Substitution analysis of a minibinder against an ABC transporter domain

Target, an ABC transporter domain-containing protein: MMDLNHVSKTFGEKTVVSDVTLPIEKGKMTACIGPNGAGKSTLLEIISRLIPRDSGSVIIDGSEVNSFKQNDLAKRLAFLKQTNNMNVRLTVSELVCFGRFPYTKGRLNANCWDKVNKALTYLNLKELKDQYIDTLSGGQLQRALIAMVLCQDTDYILLDEPLNNLDMTHGVAMMKTLRKLVDDLGKTIITVIHDVNFAASYADNIIAMKDGQLFKSGPTDQVLTKETLDQLFNMDIEIIERNNKKVILYYD

Starting minibinder, 86 residues: GAKEEVEESLEKYRNKPFEYAKYVRKLLMEKFGGIDDKKGERYLKALLFLVWLPNYLEEFKEILAMILEGDKKVLEKLDKIAEFFD

The predicted pose of the binder on its target:
């Protein structure tokens, strides 16, 4: 279980995250949604200790995130930042190997290679393992980055817009893969998702952020209502049910 | 100083981990002699490890500070990290 208590962050004069208190349920997929500039990426960066918070606490399974030594945190939490333009001569296998760094003091042992091979297989990357990452499509690169994160073998996985630059087909495939990490491997995933229909279809819980603050959180069906979405996005949104799933409609 | 320059670079490269690793490798090769292209690529891979995995941010900051200060012990640290690829 992860608990945020009164978390705040200011850059210059702008408070980007303001007094955020919420629990995050272990073994579930939690989608973070909200308008651009709502503080979603900054919140993930604070949780992962990529940037310092100004106040509050982040508790991971009973321990404050700042109390962990570097390698110990790396074995508990993985974070994939949104990134573009990978122009380096790394193979897919070499990139995925990055996930094993916390577990070794030198060359990879047989157990680490087993983890690498399992991650490559899970993300359908075995046939691509020797290709350079600068030759991959956006979808293939994103799968390779998720494989690296999976290979790190942590209970908590934070993903900042993992569907960015993916078409609908690849976006659906990615979300199904993330769902399986939760359902089959017991992972806890916190992910920033732009498209609320992906959140509605795949997330167990929602964190809705607006203007740097927690707007609403809870089970997906309780948060993704017309009232919430209208206020969150300042729109006139309609929700229908099809095949026991909510479909969120935008009208002119 | 070095600490201030490190913090400025962290903001500049906040969402550009690949470009950040290349920048740091460039500084390394400018500050120290005897680094051929093959060794430079090996060090780039080591720097990518540190910038990709946010849990290693403090070690990355330490390495960058050592480079800016001209501390040759940084090469020993990078060599050790780069053994990962061996």
């Amino acid at each position: 279980m992860m608990d945020l208590n009164h978390v705040s962050k200011t850059f210059g004069e702008k408070t980007v995250v303001s007094d955020v208190t919420l629990p995050i349920e272990k073994g579930k997929m939690t989608a973070c949604i909200g308008p651009n500039g709502a503080g979603k990426s900054t919140l993930l960066e604070i949780i992962s200790r990529l940037i310092p918070r100004d106040s509050g606490s982040v508790i991971i399974d009973g321990s404050e995130v700042n109390s962990f030594k570097q390698n110990d945190l790396a074995k508990r939490l993985a974070f994939l930042k949104q990134t573009n333009n990978m122009n380096v001569r790394l193979t897919v296998s070499e990139l995925v190997c990055f996930g094993r760094f916390p577990y070794t003091k030198g060359r990879l042992n047989a157990n680490c290679w087993d983890k690498v091979n399992k991650a490559l297989t899970y993300l359908n990357l075995k046939e691509l393992k020797d290709q350079y990452i600068d030759t991959l499509s956006g979808g293939q690169l994103q799968r390779a980055l998720i494989a690296m994160v999976l290979c790190q073998d942590t209970d908590y996985i934070l993903l900042d817009e993992p569907l960015n630059n993916l078409d609908m087909t690849h976006g659906v495939a990615m979300m199904k893969t993330l769902r399986k990490l939760v359902d089959d491997l017991g992972k806890t995933i916190i992910t920033v998702i732009h498209d609320v229909n992906f959140a509605a279809s795949y997330a167990d819980n929602i964190i809705a952020m607006k203007d740097g603050q927690l707007f609403k959180s809870g089970p997906t069906d309780q948060v993704l209502t017309k009232e919430t979405l209208d206020q969150l996005f300042n729109m006139d949104i309609e929700i229908i049910e099809r095949n026991n799933k909510k479909v969120i409609l935008y009208y002119d | 100083g070095a600490k201030e320059e490190v913090e400025e670079s962290l903001e500049k490269y906040r969402n550009k981990p690949f470009e950040y690793a290349k920048y740091v490798r460039k500084l390394l090769m400018e500050k120290f002699g005897g680094i051929d292209d093959k060794k430079g690529e090996r060090y780039l891979k080591a720097l990518l490890f540190l910038v990709w995995l946010p849990n290693y941010l403090e070690e990355f900051k330490e390495i960058l500070a050592m480079i800016l200060e001209g501390d040759k012990k940084v090469l020993e640290k990078l060599d050790k990290i780069a053994e990962f690829f061996d």

The site on the target includes a nonpolar surface formed by Met86, Val88, Leu90, Phe98, Phe101, Pro102, Leu145 and Met148, which faces mainly helices 3 and 5 of the binder. The binder loop after helix 3 and the start of helix 4 lie along target Leu50, Phe79 and the stretch from Gln70 to Ala74. Charged target residues at the site include Glu45, Lys81, Glu94 and Arg107.

All structures here are computed, and each outcome is a prediction about binding rather than a measurement. Every mutant is compared with the parent sequence, meaning the best design up to that point, and all substitutions are in the binder.

(1) L50V/E59M alters binder Leu50 in helix 3, which has no stable contact with the target, and Glu59 in helix 4, which hydrogen-bonds to target Gln70. The pair is computed to be neutral, and the parent sequence is kept. Val50 likewise makes no lasting contact, and Met59 only grazes Gln70. The lost hydrogen bond appears to be worth little, as is common where water can satisfy the same polar groups.

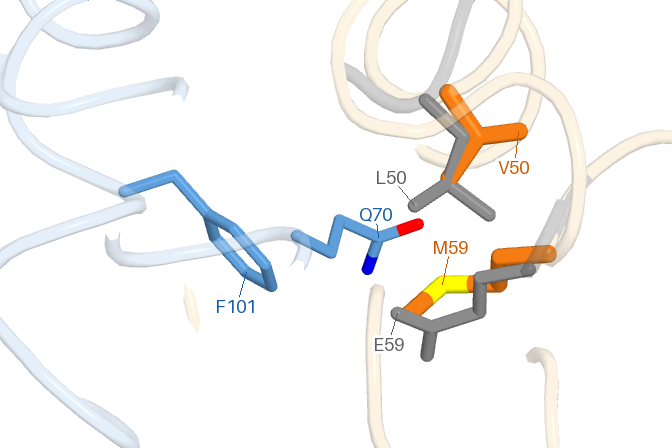
The E59M and L50V substitutions with target Gln70 and Phe101, showing old side chains in gray, new ones in orange and target residues in blue. Only one of the repeated predictions is pictured each time, with dashes for its possible hydrogen bonds; the text follows the consensus of the predictions, so the two can differ.

(2) In E19N/E59D, the substituted residues are Glu19 of helix 2, which does not engage the target, and again Glu59, the partner of target Gln70. Predicted binding is essentially unchanged, so neither substitution is retained. Asp59 keeps the hydrogen bond despite its shorter reach, Asn19 brushes target Asn85, and binder Arg14 loses its hydrogen bond to target Thr42. Position 59 seems not to require glutamate specifically.

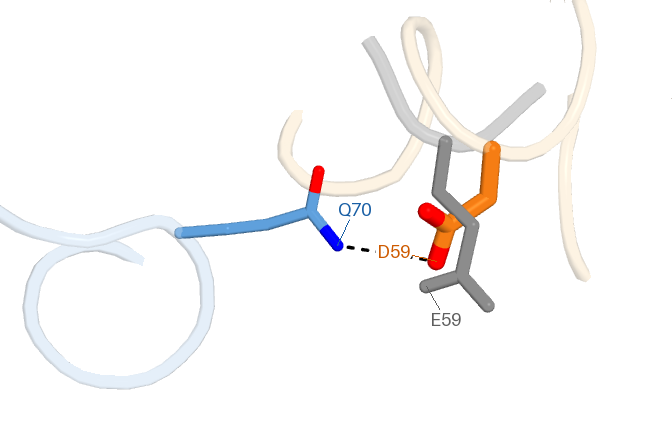
The E59D substitution with target Gln70.

(3) F84R replaces an aromatic ring in helix 5 that rests against target Cys97, Arg100, Phe101, Thr104 and Leu108. This mutant is computed to be on a par with the parent sequence, which stays in place. Arg84 contacts just Phe101 and Gly106 of the target. Its aliphatic stem may partly stand in for the ring, but the contacts do not otherwise explain why so much packing is dispensable.

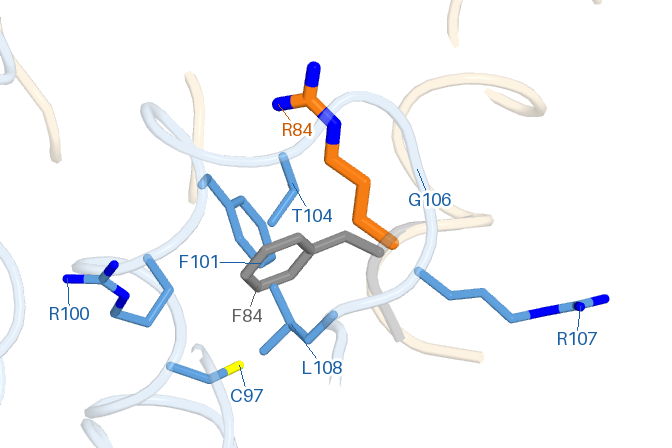
The F84R substitution among target Cys97, Arg100, Phe101, Thr104, Gly106, Arg107 and Leu108.

(4) R14K/N15Q falls in the loop after helix 1. Binder Arg14 lies against target Phe11, forms a salt bridge with Glu45 and hydrogen-bonds to Thr42 and, through the backbone, to Lys81, while binder Asn15 skims target Glu45, Lys81 and Gln82. The computed effect is negligible, and the mutant is set aside. Lys14 keeps only a marginal contact with target Lys81, Gln15 has none that persists, and binder Asn55 gains a backbone hydrogen bond to target Gln70. The polar network around Arg14 may give back little more than it costs to strip of water.

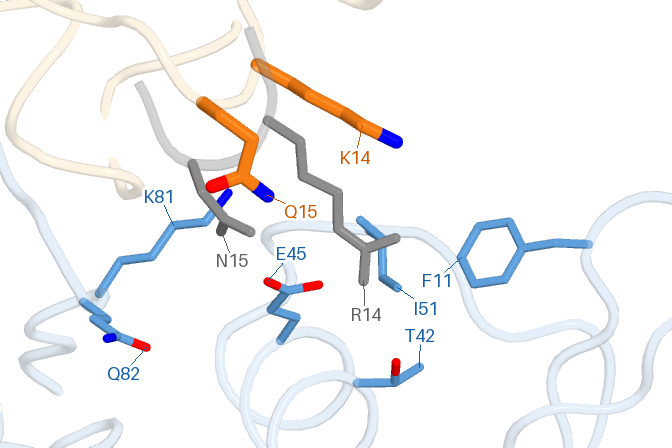
The R14K and N15Q substitutions with target Phe11, Thr42, Glu45, Ile51, Lys81 and Gln82.

(5) L10F/F49M changes Leu10 in helix 1, which makes no consistent target contact, and Phe49 in helix 3, which sits against target Phe98 and Phe101. The combination is computed to be strongly favorable and becomes the parent sequence. Met49 meets the same rings, and Phe10 has no stable target contact in this model. Binder Leu50 now reaches target Phe101 and binder Leu53 reaches target Phe98, although Arg14 loses its bond to target Thr42. Flexible methionine may let neighboring residues settle onto the aromatic surface, or Phe10 may adjust the binder's own packing. The two contributions cannot be separated here.

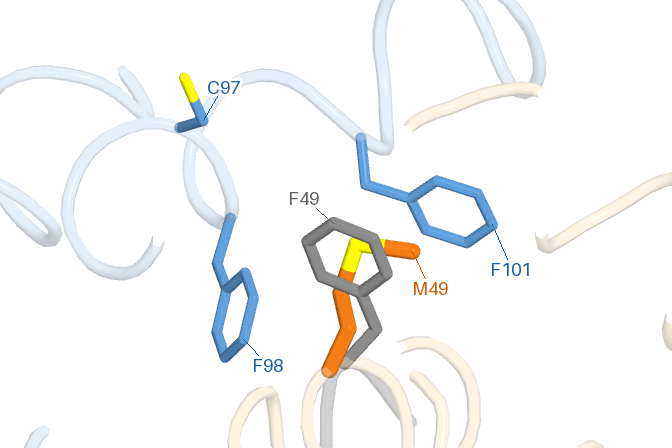
The F49M substitution with target Cys97, Phe98 and Phe101.

(6) P54G removes the proline ring that contacts target Phe79 from the loop after helix 3. The substitution is computed to be neutral, and Pro54 is kept. Gly54 makes only a glancing contact with target Leu50. Because glycine gives up both packing and backbone rigidity, neither seems critical at this position.

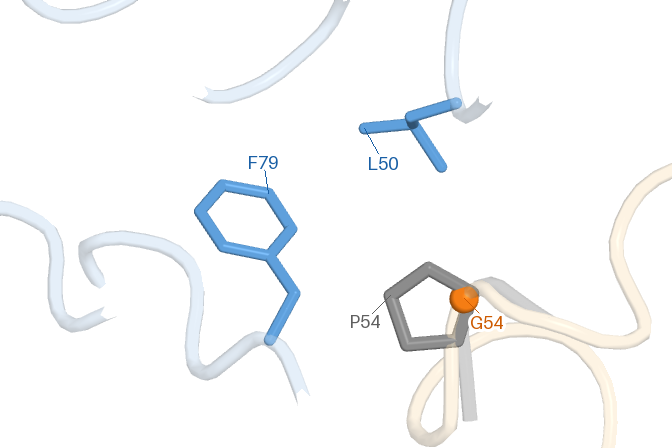
The P54G substitution with target Leu50 and Phe79.

(7) Y56N/E83N involves the same loop and helix 5. Binder Tyr56 lies among target Gln70, Asn71, Ala74, Phe101 and Pro102 and hydrogen-bonds to Asn71, whereas binder Glu83 scarcely reaches target Gly106 and Arg107. Computed to be unfavorable, this mutant is not carried forward. Asn56 retains only target Phe101, and Asn83 remains peripheral. Elsewhere, binder Leu48 and Glu59 lose their contacts with target Leu90 and Gln70, respectively, while binder Phe10, Asn15 and Asn55 gain others. The likelier cause is loss of the tyrosine, since asparagine is too small to span the two target segments that the ring connects.

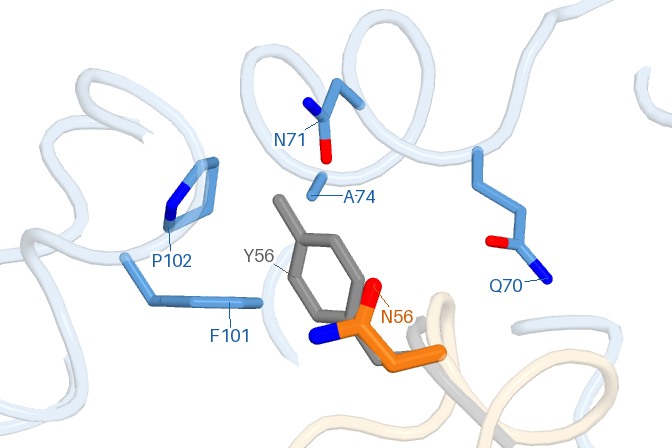
The Y56N substitution with target Gln70, Asn71, Ala74, Phe101 and Pro102.

(8) L57F/E83S enlarges Leu57 of helix 4, which leans on target Leu50, and shortens Glu83 at the fringe of target Gly106 and Arg107. No appreciable change is computed, and the parent sequence stands. Both new residues keep the old partners, and binder Pro54 adds a contact with target Lys81. Extra bulk at position 57 appears to offer nothing. The tolerance of Ser83 also supports attributing the loss in mutant 7 to Y56N.

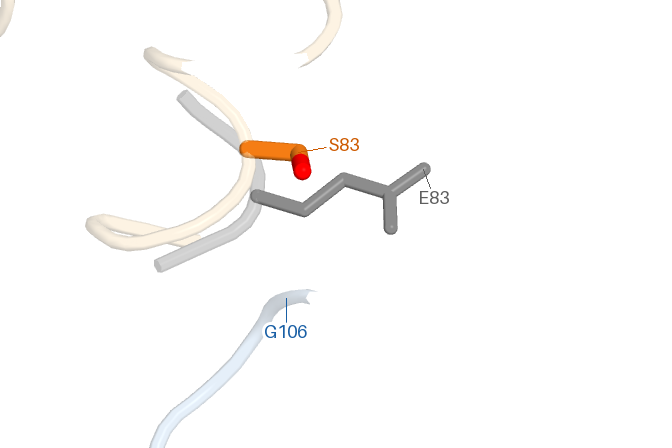
The E83S substitution with target Gly106.

(9) K45I/I81M replaces Lys45 of helix 3, which lies along target Leu90 and forms a salt bridge with Glu94, and Ile81 of helix 5, which contacts target Phe101. Together they are computed to be unfavorable, and both are dropped. Ile45 touches target Leu90 and Phe98 but cannot pair with the carboxylate, and Met81 has no persistent contact. Among other shifts, binder Leu48 leaves target Leu90 and binder Leu53 leaves target Phe98. The missing salt bridge, poorer coverage of the nonpolar surface, or both could be responsible.

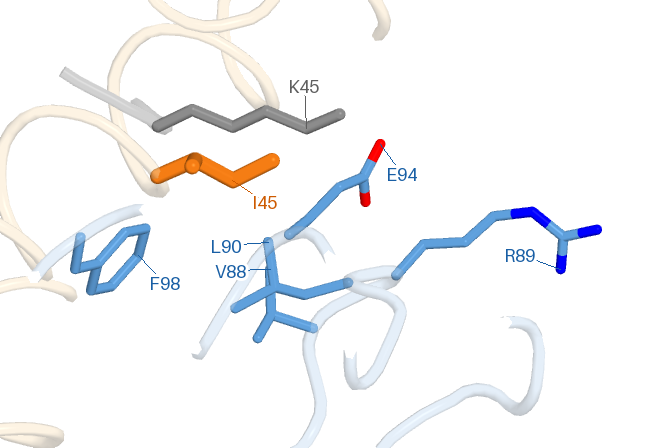
The K45I substitution with target Val88, Arg89, Leu90, Glu94 and Phe98.

(10) L57I exchanges the helix 4 leucine that contacts target Leu50 for its β-branched isomer. This single substitution is computed to be favorable and enters the parent sequence. Ile57 still contacts target Leu50, and binder Phe10 now joins it there. Since phenylalanine at position 57 brings no evident gain, shape probably matters more than size, with the earlier branch perhaps leaving room for Phe10.

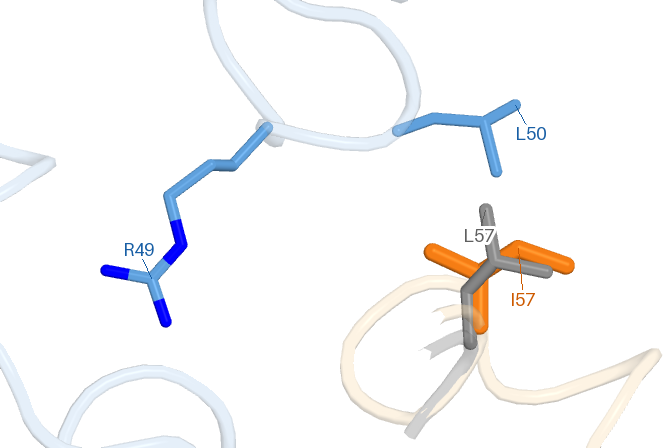
The L57I substitution with target Arg49 and Leu50.

(11) L53H/I57R puts polar side chains in place of loop residue Leu53, which covers target Phe98 and Phe101, and Ile57, which abuts target Leu50. The result is computed to be strongly unfavorable, and the parent sequence is unchanged. His53 hydrogen-bonds to the backbone of target Phe98 and contacts Phe101 and Pro102, while Arg57 bonds to the backbone of target Leu50. Binder Asn55 loses its hydrogen bonds to target Leu77 and Gln152, and binder Phe10 parts from target Ile51. The new bonds probably fail to repay the cost of placing polar groups against nonpolar surfaces, though the share of each substitution is unknown.

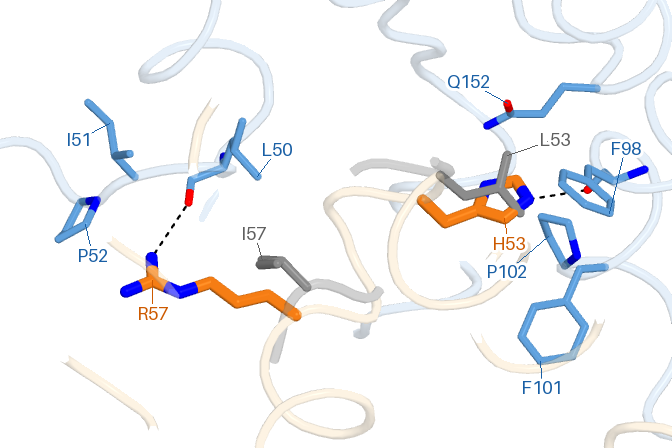
The L53H and I57R substitutions with target Leu50, Ile51, Pro52, Phe98, Phe101, Pro102 and Gln152.

(12) L53F/E59R enlarges Leu53, next to target Phe98 and Phe101, and reverses the charge of Glu59, which hydrogen-bonds to target Gln70. The mutant is computed to be unfavorable and is not adopted. Phe53 keeps the leucine's partners and adds target Pro102 and Gln152, while Arg59 only brushes target Gln70 and Phe101. Binder Trp52, however, loses target Phe98, and Asn55 again loses its bonds to target Leu77 and Gln152. A ring at position 53, whether histidine or phenylalanine, may crowd the loop, but a penalty from Arg59 cannot be excluded.

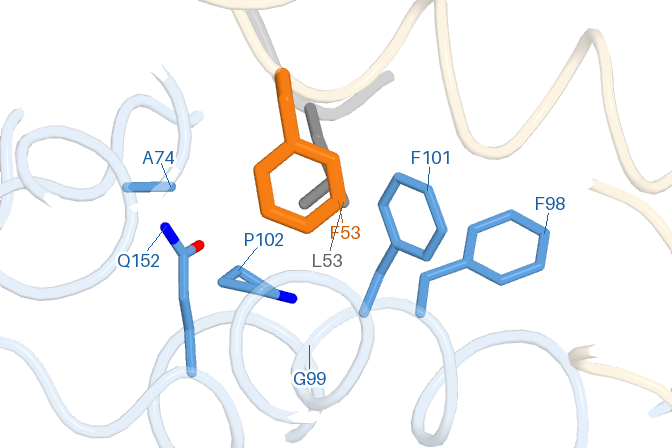
The L53F substitution with target Ala74, Phe98, Gly99, Phe101, Pro102 and Gln152.

(13) M49A/P54A trims Met49, which contacts target Phe98 and Phe101, and Pro54, which contacts target Leu50 and Phe79. The double substitution is computed to be unfavorable, so both residues stay as they are. Ala49 reaches Phe101 but not Phe98, whereas Ala54 preserves the proline's contacts. As position 54 tolerates even glycine, the loss most plausibly comes from the shortened side chain at position 49.

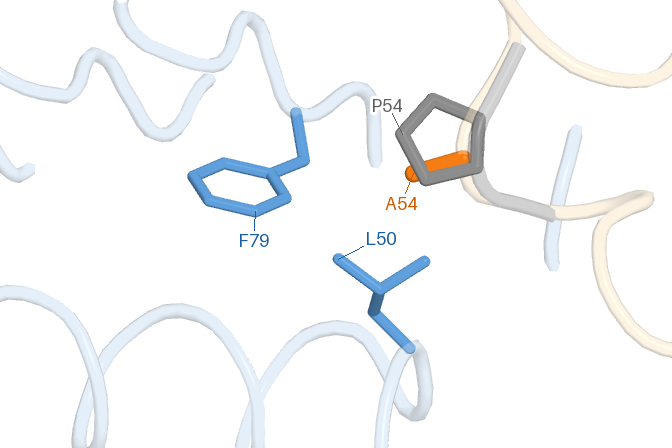
The P54A substitution with target Leu50 and Phe79.

(14) W52M/N55S alters helix 3 and the following loop. Binder Trp52 sits in a pocket of target Met86, Leu95, Phe98, Ile133, Leu145 and Met148. Binder Asn55 touches target Ala74 and hydrogen-bonds to Gln152 and the Leu77 backbone. The pair is computed to be favorable, and this mutant becomes the parent sequence. Met52 contacts only target Phe98 and Met148, and binder Leu53 no longer meets Phe98. Ser55 bonds to the backbone of target Gln70 and lies against Leu73 and Ala74. The contacts alone do not explain the gain, although a smaller, flexible side chain may occupy the pocket with less strain.

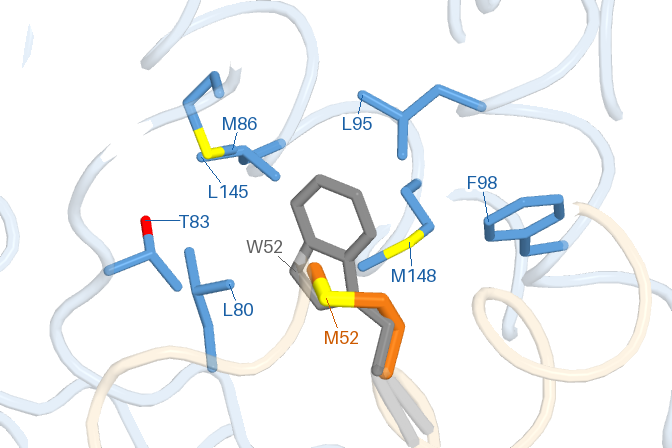
The W52M substitution with target Leu80, Thr83, Met86, Leu95, Phe98, Leu145 and Met148.

(15) S55N restores asparagine where serine bonds to the backbone of target Gln70 and touches Leu73 and Ala74. The reversion is computed to be neutral, and Ser55 remains. Asn55 recovers its bonds to target Leu77 and Gln152, binder Leu53 regains target Phe98, and binder Arg14 loses target Ile51. The two hydrogen-bonding arrangements appear interchangeable, which points to W52M as the source of the gain in mutant 14.

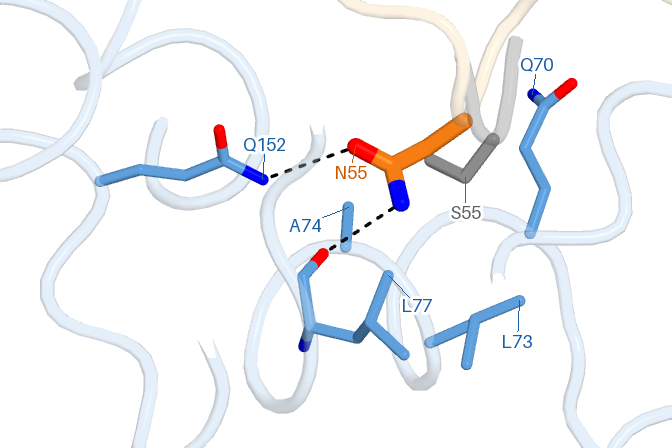
The S55N substitution with target Gln70, Leu73, Ala74, Leu77 and Gln152.

The best design in the series is mutant 14, which carries L10F/F49M/W52M/N55S/L57I. It is computed to be far more favorable than the starting design, and its interface is predicted with confidence.

Final sequence: GAKEEVEESFEKYRNKPFEYAKYVRKLLMEKFGGIDDKKGERYLKALLMLVMLPSYIEEFKEILAMILEGDKKVLEKLDKIAEFFD

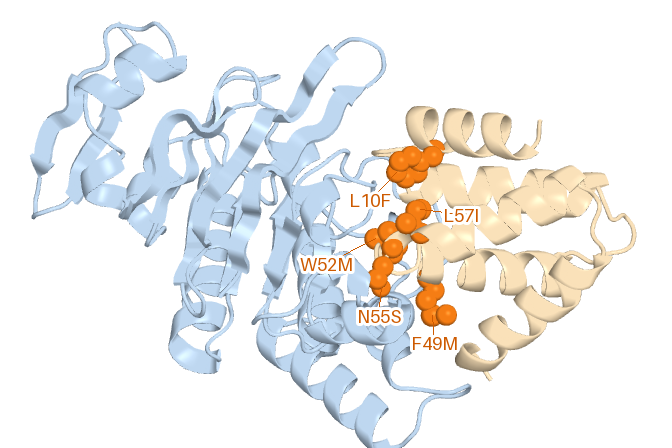
The final complex, with the target in pale blue, the binder in pale orange and side chains that differ from the start as orange spheres.

For this target, the predictions favor medium-sized, nonaromatic hydrophobic side chains against the surface around target Phe98, Phe101 and Met148, supplied by binder Met49, Met52 and Leu53. They also favor β-branched Ile57 against target Leu50, with binder Phe10 alongside. The evidence is most direct for Met52 and Ile57, because the other positions change only in pairs. With the same caveat, the predictions support keeping a large aromatic residue at binder position 56 to bridge target Asn71 and Phe101, lysine at 45 opposite target Glu94, and isoleucine at 81 against target Phe101.

Binder position 55 accepts either serine or asparagine as a hydrogen-bonding residue. Positions 14, 15, 54, 59, 83 and 84 each tolerate at least one replacement, even where the original residue makes extensive contacts. The changes to avoid are those implicated in weaker predicted binding: truncating position 49 or 56, placing a ring at 53, making 53 and 57 polar together, and giving up the Lys45 salt bridge along with the Ile81 contact. Overall, the models favor well-fitted nonpolar packing over added bulk or additional hydrogen bonds.